# Shaping a nanobody against a tick NTF2-related export protein

The target is an NTF2-related export protein from the tick Rhipicephalus, and the sequence shown may be one domain of it.

Target sequence: MAGLRGPDARFHQQADQATKAGEDFARLFYDTLEKRRHLLGNFFLDTANLVWNGNPYCTKEAIGRFYESLPACQTDVICADAQPFRGEFVQGQTAIHVVVAGQIKFSGKRWVPYTESFVLTAQDNVWKIAVDTFRFQEPAPM

The site combines helix residues such as Q17, A21, D24, F25, L28 and F43 with the D124–W127 loop and neighbouring strand residue K128. The binder is a 113-residue nanobody, numbered sequentially rather than by an antibody scheme.

Starting nanobody: QVQLVESGGGLVQPGRSLRLSCAASGYTFGRISDAWYRQAPGKQRELVASIIIGEITEYADSVKGRFTISRDNGKNTVYLQMNSLKPEDTAVYYCNVKYVDYWGQGTQVTVSS

Co-folded model of the target and the binder:
């Protein structure tokens, strides 16, 4: 970090903070999904949107009901990456993008890889989900 | 340059109350979780209470019903209200902004007659 000044230094500091926040957010989100599902809706803004395997759910209430309808599950987060949005892209709001890759196992099923992304924004200095996109991943031909 | 400063500790008689405060400065990006820990002489530091996303609270079994964690989001301050204090609550209490790995210096709470 030595030698960074001005706008570049501010962005790098925010990137470091976003990385830590995103990793910890992911752990809390999945722990809540697994163990305290009825509280998961509290992670979302009132106006949040979820797209889950192509199916849209709008509002905190609908998203919460959706998650409560899913079977019990376990998750194994393989990695999480996060970075802040530049203010010019988000009308000066404080926002971070988090991308998670992992595996999920619903009761009675095998482990399936997934990718999930979150857009978080700070409400009263507390990070909440504005946008959530979840997708099961098929093995790639690589 | 994040600083966490605990205050509100002291010596009190059993059955009395104390309110601990943890003021944060230098951190403005956003919080996910805040916690209070305590460490008694000769023991490991243990989690006492946490508040997740400003709303979801968790407590150690030994303090449930007696302690309340809360947060003033506007002032970046976390509180621990400790009621019905017992001698076994004697410890140094530390606040922690867990997901950015910053700790305060601690405040001593002593409960004795």
């Amino acid at each position: 970090m030595a030698g960074l000044r001005g706008p570049d230094a501010r962005f790098h500091q925010q990137a470091d903070q976003a990385t830590k926040a995103g990793e910890d957010f992911a752990r809390l989100f999945y722990d809540t999904l697994e163990k305290r599902r009825h509280l998961l809706g509290n992670f979302f803004l009132d106006t949040a949107n979820l797209v889950w395997n192509g199916n849209p759910y709008c509002t905190k209430e609908a998203i919460g009901r959706f998650y409560e309808s899913l079977p019990a599950c376990q998750t194994d987060v393989i990695c999480a990456d996060a970075q802040p949005f530049r203010g010019e892209f988000v009308q000066g709001q404080t926002a971070i993008h988090v991308v998670v890759a992992g595996q999920i196992k619903f009761s009675g099923k095998r482990w399936v890889p997934y990718t999930e992304s979150f857009v978080l924004t700070a409400q009263d200095n507390v990070w909440k989900i504005a946008v959530d996109t979840f997708r099961f991943q098929e093995p790639a031909p690589m | 340059q994040v600083q966490l400063v605990e205050s509100g500790g002291g010596l009190v008689q059993p059955g009395r109350s104390l309110r601990l405060s943890c003021a944060a400065s230098g951190y403005t990006f956003g919080r996910i979780s805040d916690a209070w820990y305590r460490q008694a002489p000769g023991k490991q530091r243990e989690l006492v209470a946490s508040i997740i996303i400003g709303e979801i609270t968790e407590y150690a079994d030994s303090v449930k019903g007696r302690f309340t964690i809360s947060r003033d989001n506007g002032k970046n301050t976390v509180y621990l209200q400790m009621n019905s204090l017992k001698p076994e609550d004697t410890a140094v209490y530390y606040c922690n902004v867990k997901y950015v790995d910053y700790w305060g210096q601690g405040t001593q709470v002593t409960v004795s007659s």

All structures and binding effects here are computed predictions, not measurements. Each design changes the baseline, the best binder so far, at several positions together, so explanations are inferences.

## I32->K + G54->F + E58->Q

Problem: What happens when CDR1 gains a charge and CDR2 loses one while adding a ring?

Solution: Predicted binding is weaker, with no reliable pose. In the baseline, binder I32 lies against target A21, D24, F25, L28 and W127, a mostly greasy patch that may suit lysine poorly. Glutamine also cannot reproduce binder E58's salt bridge to target R36.

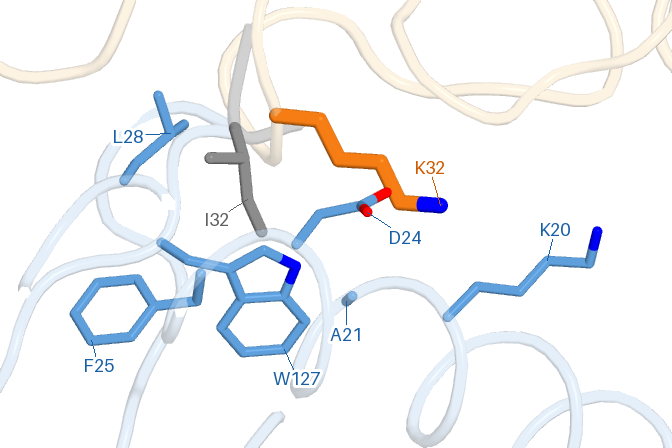
I32->K is overlaid on the earlier pose near target A21, F25 and W127, with the old side chain gray, the new orange and target residues blue. Throughout, dashed lines are the polar contacts of just the one model drawn; the discussion ignores those that don't recur across predictions.

## R31->K + I53->M + G54->A + D101->R

Problem: How do three mild swaps and a CDR3 charge reversal fare?

Solution: They make predicted binding much weaker, and placement is uncertain. Binder R31 bonds to target N125 and W127 through its backbone, which lysine shares, and methionine is hydrophobic like the I53 resting on target N42 and F43. Binder G54 and D101 only graze the target, so the contacts leave this loss unexplained.

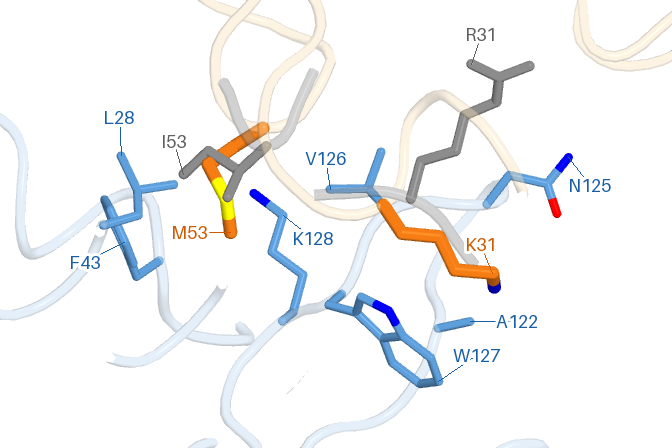
I53->M and R31->K appear with target F43, N125 and W127.

## F29->Y + I56->P

Problem: What follows from a hydroxyl in CDR1 and a proline in CDR2?

Solution: Much weaker binding is predicted, without a dependable pose. Binder F29 sits among target Q14, Q17, A18, I96 and W127, and tyrosine retains its ring. Proline is the more drastic change: it restricts the backbone and may disturb the packing of binder I56 on target L39 and F43.

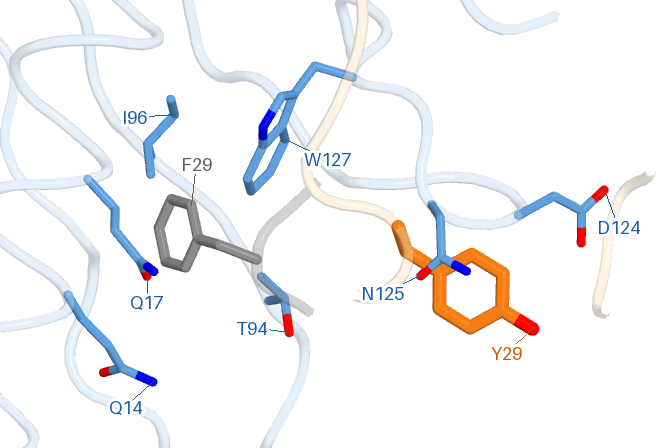
F29->Y is overlaid on the earlier pose beside target Q14, Q17 and W127.

## F29->V + I32->Y

Problem: Can CDR1 lose a ring at one position and gain one at another?

Solution: Predicted binding is far weaker, and no clear pose emerges. Both original side chains touch target W127. Valine offers less surface than phenylalanine, while tyrosine may crowd the space binder I32 fills beside target A21 and F25.

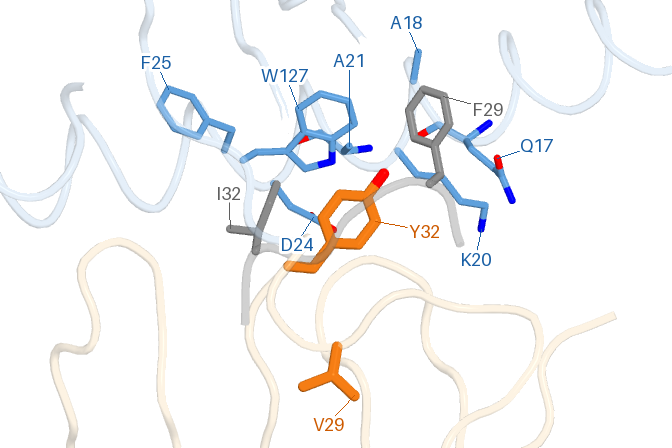
I32->Y and F29->V are overlaid on the earlier pose near target A21, F25 and W127.

## F29->I + G54->S + I56->Y + D101->H

Problem: What do changes across all three CDRs bring?

Solution: The result is much weaker predicted binding and an unresolved pose. Binder side chains change shape against both target W127 (position 29) and target L39 and F43 (position 56). Serine also limits the backbone freedom of binder G54, but no single cause stands out.

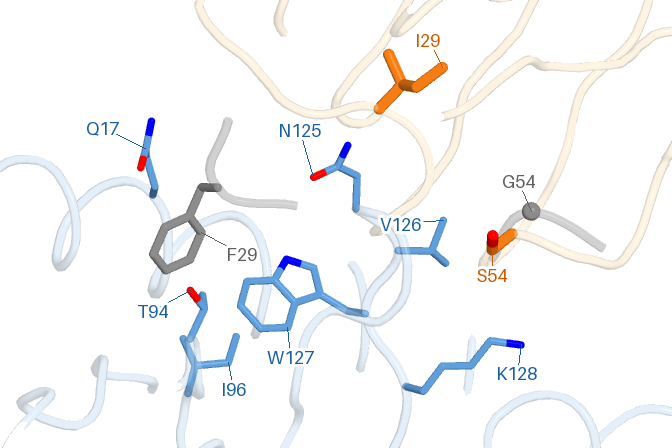
F29->I and G54->S are overlaid on the earlier pose with target I96, V126 and W127.

## F29->R + I52->T

Problem: How does the binder respond when two hydrophobic residues turn polar?

Solution: Its predicted binding becomes far weaker, with no trustworthy placement. Arginine brings charge where binder F29 meets target I96 and W127, and threonine brings a hydroxyl where binder I52 meets target L28. Burying either group could be costly.

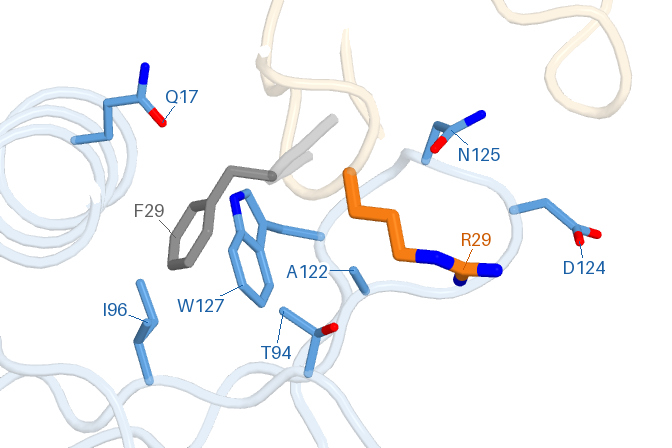
F29->R is shown with target Q17, I96 and W127.

## F29->Y + G30->P

Problem: What if tyrosine comes with a proline next door in CDR1?

Solution: Predicted binding is stronger, and this design becomes the baseline. Binder Y29 keeps the ring's contacts and adds a hydrogen bond to the backbone of target Q14. Binder P30 retains glycine's backbone bond to target W127 while nestling against target T94, A122 and N125–W127, perhaps also stiffening the loop. Binder T28 gains a bond to target Q17.

The earlier loss with F29->Y therefore probably reflects I56->P, or the absence of P30.

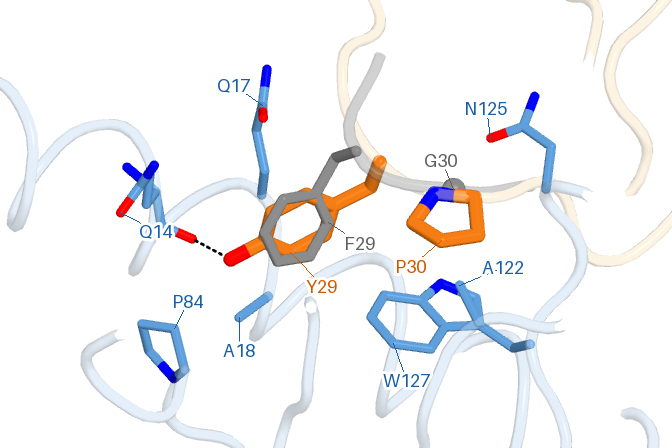
F29->Y and G30->P appear among target Q14, A122, N125 and W127.

## I53->D + E55->Q + E58->M

Problem: What does redistributing CDR2's negative charge do?

Solution: It makes predicted binding much weaker. Binder E55 and E58 form salt bridges with target K128 and R36, respectively, but their neutral replacements hold no steady contact. Binder I53 covers target F25, F43 and their neighbours, whereas aspartate, a poor match for aromatic surfaces, reaches only target L28 in a shifted pose.

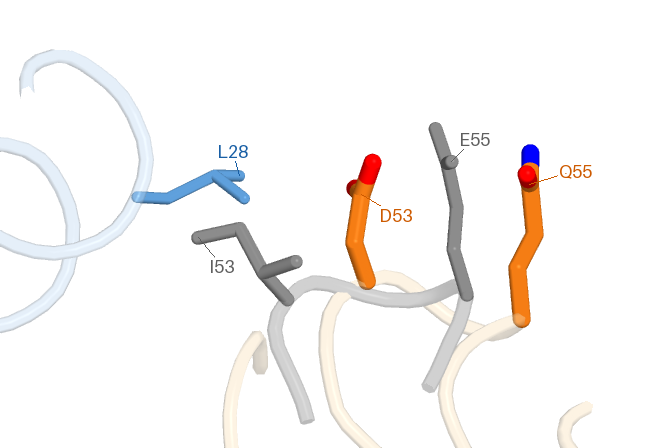
I53->D and E55->Q are shown with target L28, the old binder overlaid on the new pose.

## P30->E + Y99->N

Problem: How do polar replacements for two rings perform?

Solution: Binding is predicted to be far weaker, and the pose is uncertain. Glutamate replaces compact binder P30 with a flexible charge beside the target's N125–W127 loop. In CDR3, asparagine offers less surface than Y99 lays against target D24, R27 and L28. Either could matter.

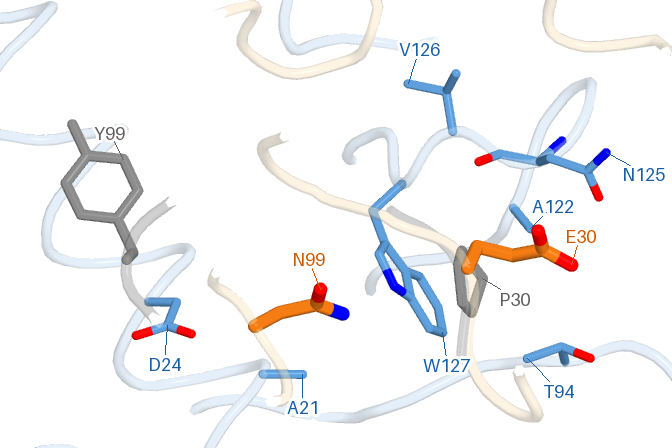
P30->E and Y99->N appear with target D24, N125 and W127.

## Y29->D + R31->F + I56->Y

Problem: What comes of one acid and two new aromatic side chains?

Solution: Weaker predicted binding results. Binder D29 only brushes target Q17 and N125, giving up tyrosine's packing and hydrogen bond, and binder I32 loses target A21. Binder F31 preserves the backbone bonds to target N125 and W127, showing that they do not need arginine. Binder Y56 adds a hydrogen bond to target N42, evidently not enough to compensate.

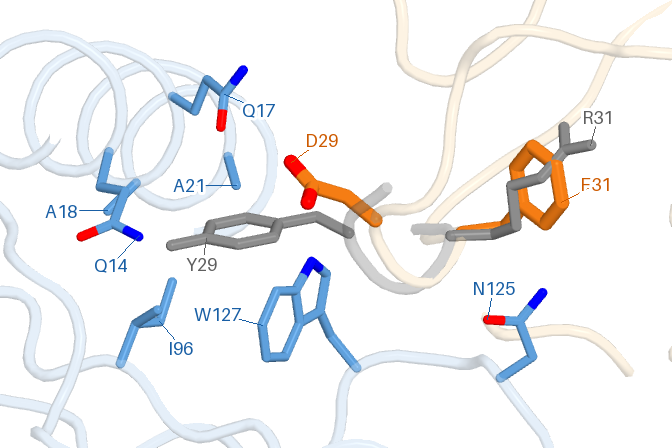
Y29->D and R31->F are shown near target Q17, N125 and W127.

## T28->Q + S33->T + T57->K

Problem: Do three polar-for-polar changes in CDR1 and CDR2 matter?

Solution: Predicted binding is stronger, so all three enter the baseline. The contacts do not clearly explain why. Binder Q28 loses threonine's bond to target Q17, T33 merely grazes target L28, and K57 has no steady partner. Elsewhere, binder Y99 gains packing on target K20 and A21, while Y29 loses its bond to target Q14.

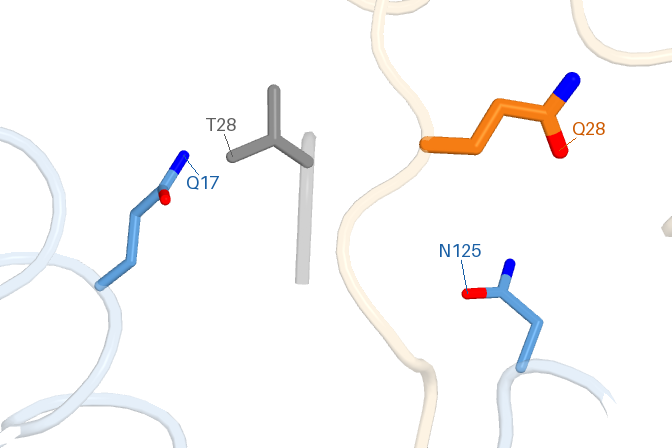
T28->Q appears with target Q17 and N125.

## Y27->P + Y29->Q + I53->D + I56->L

Problem: What happens when CDR1 sheds two tyrosines and CDR2 two isoleucines?

Solution: Predicted binding turns much weaker, with no convincing pose. Binder Y29 rests on target Q17 and W127, while Y27 hardly touches the target. Aspartate again replaces binder I53 beside target F43, a plausible mismatch, although the accompanying changes prevent a firm verdict.

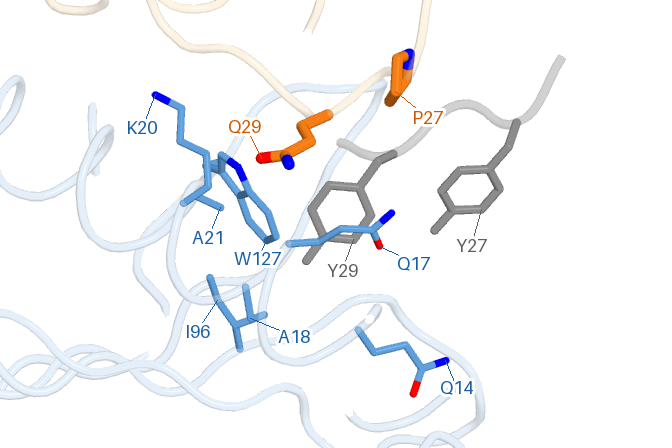
Y29->Q and Y27->P are shown with target Q14, Q17 and W127.

## R31->G + I53->M + E55->D + V100->T

Problem: How does methionine at 53 fare alongside glycine, a shorter acid and threonine?

Solution: Stronger binding is predicted, making this the baseline. In a shifted pose, flexible binder M53 spreads over target F25, L28, F43 and W127. It also bonds backbone to backbone with target W127, as G31 loses arginine's backbone bonds. Binder D55 keeps the salt bridge to target K128, and T100 lightly touches target D24.

I53->M also appears in an earlier, much weaker prediction, so its value may depend on its companions.

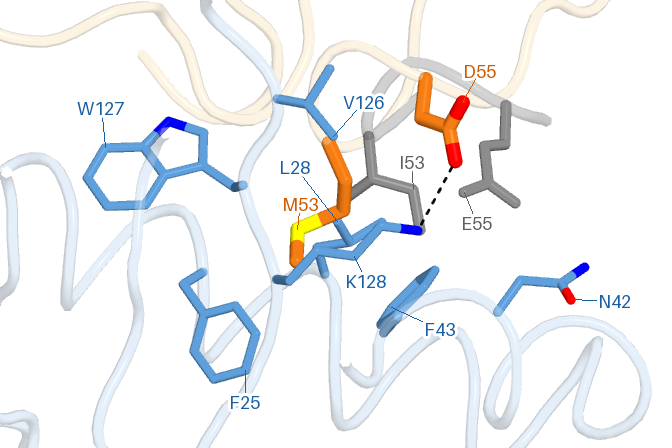
I53->M and E55->D appear among target F25, F43, W127 and K128.

## Y29->K + I56->V + K98->R + Y102->T

Problem: What is the effect of removing tyrosines from CDR1 and CDR3, with two conservative swaps?

Solution: Predicted binding is far weaker. The pose moves, and binder K29 keeps only target T94 from a patch including I96 and W127. Binder V56 trades target N42 and F43 for L28, T102 loses tyrosine's contact with target K20, and R98 remains peripheral. The damage seems spread across the interface.

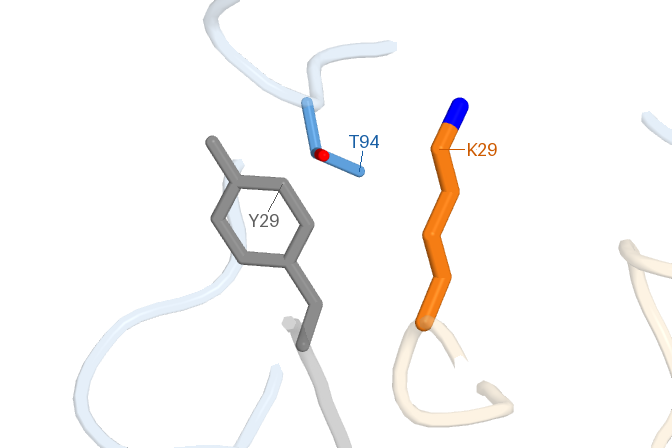
Y29->K is shown with target T94, the old binder overlaid on the new pose.

## G26->Y + Y29->S + V97->A + Y99->I

Problem: What if CDR1's ring moves and two CDR3 side chains shrink?

Solution: This gives much weaker predicted binding. Binder Y26, S29 and A97 make no lasting contact, and the backbone bonds from binder positions 26 and 28 to target Q17 disappear. Binder I99 touches target A21 but gives up tyrosine's hold on target R27 and L28, with little to offset these losses.

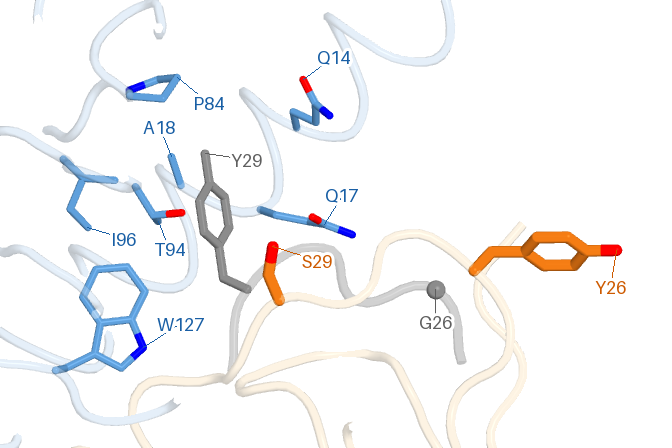
Y29->S and G26->Y appear near target Q17, I96 and W127.

## Y29->G + I52->A

Problem: What results from trimming one side chain each in CDR1 and CDR2?

Solution: Predicted binding is stronger, and both changes are kept. Binder G29 loses all of tyrosine's packing, while A52 retains target L28 but not F43. The pose shifts: binder T33 hydrogen-bonds to target D24 through both side chain and backbone, and M53 adds contact with target K128. Less bulk or more flexibility may let the binder settle differently, though neither change is tested alone.

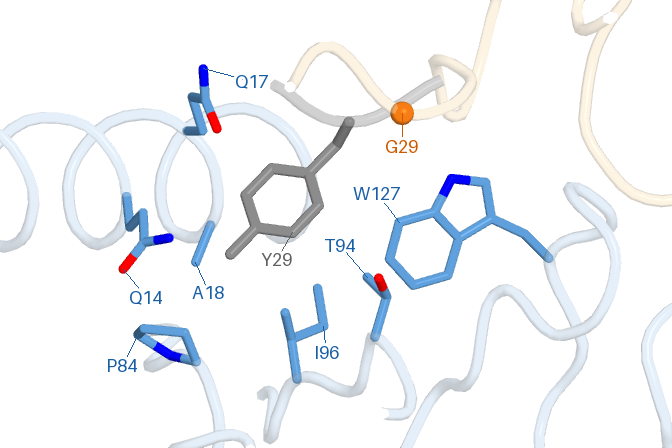
Y29->G is shown with target Q17, I96 and W127.

## What this target wants

This last design is the best overall, with a confidently modelled interface and far stronger predicted binding than the start.

Final nanobody: QVQLVESGGGLVQPGRSLRLSCAASGYQGPGITDAWYRQAPGKQRELVASIAMGDIKEYADSVKGRFTISRDNGKNTVYLQMNSLKPEDTAVYYCNVKYTDYWGQGTQVTVSS

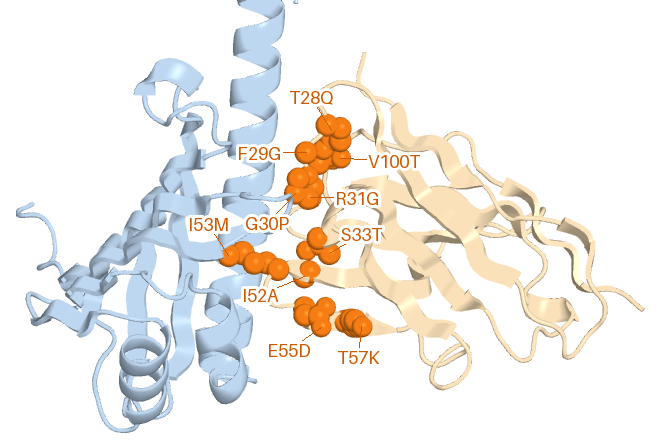
The whole final complex shows the target in pale blue, the binder in pale orange and side chains differing from the start as orange spheres.

The predictions favor hydrophobic binder side chains on the patch around target F25, L28, F43 and W127, supplied by I32, A52, M53 and I56. They also favor compact binder P30 against target N125, with its backbone bonded to target W127.

Around this core, the favored design uses binder T33 to hydrogen-bond with target D24 and acidic E58 to pair with target R36. Binder Y99 lies on target D24 and R27, T100 meets target K20, and Y102 bonds to target Q17. Framework residues N73 and N76 support the contact with target N125.

Binder position 29 depends on context: phenylalanine and tyrosine pack well, yet the best design has glycine alongside A52. The predictions disfavor designs with charge at binder positions 29, 30, 32 or 53, tyrosine at 32, proline at 56, or replacements for E58 or Y99, though each is tested only in combination.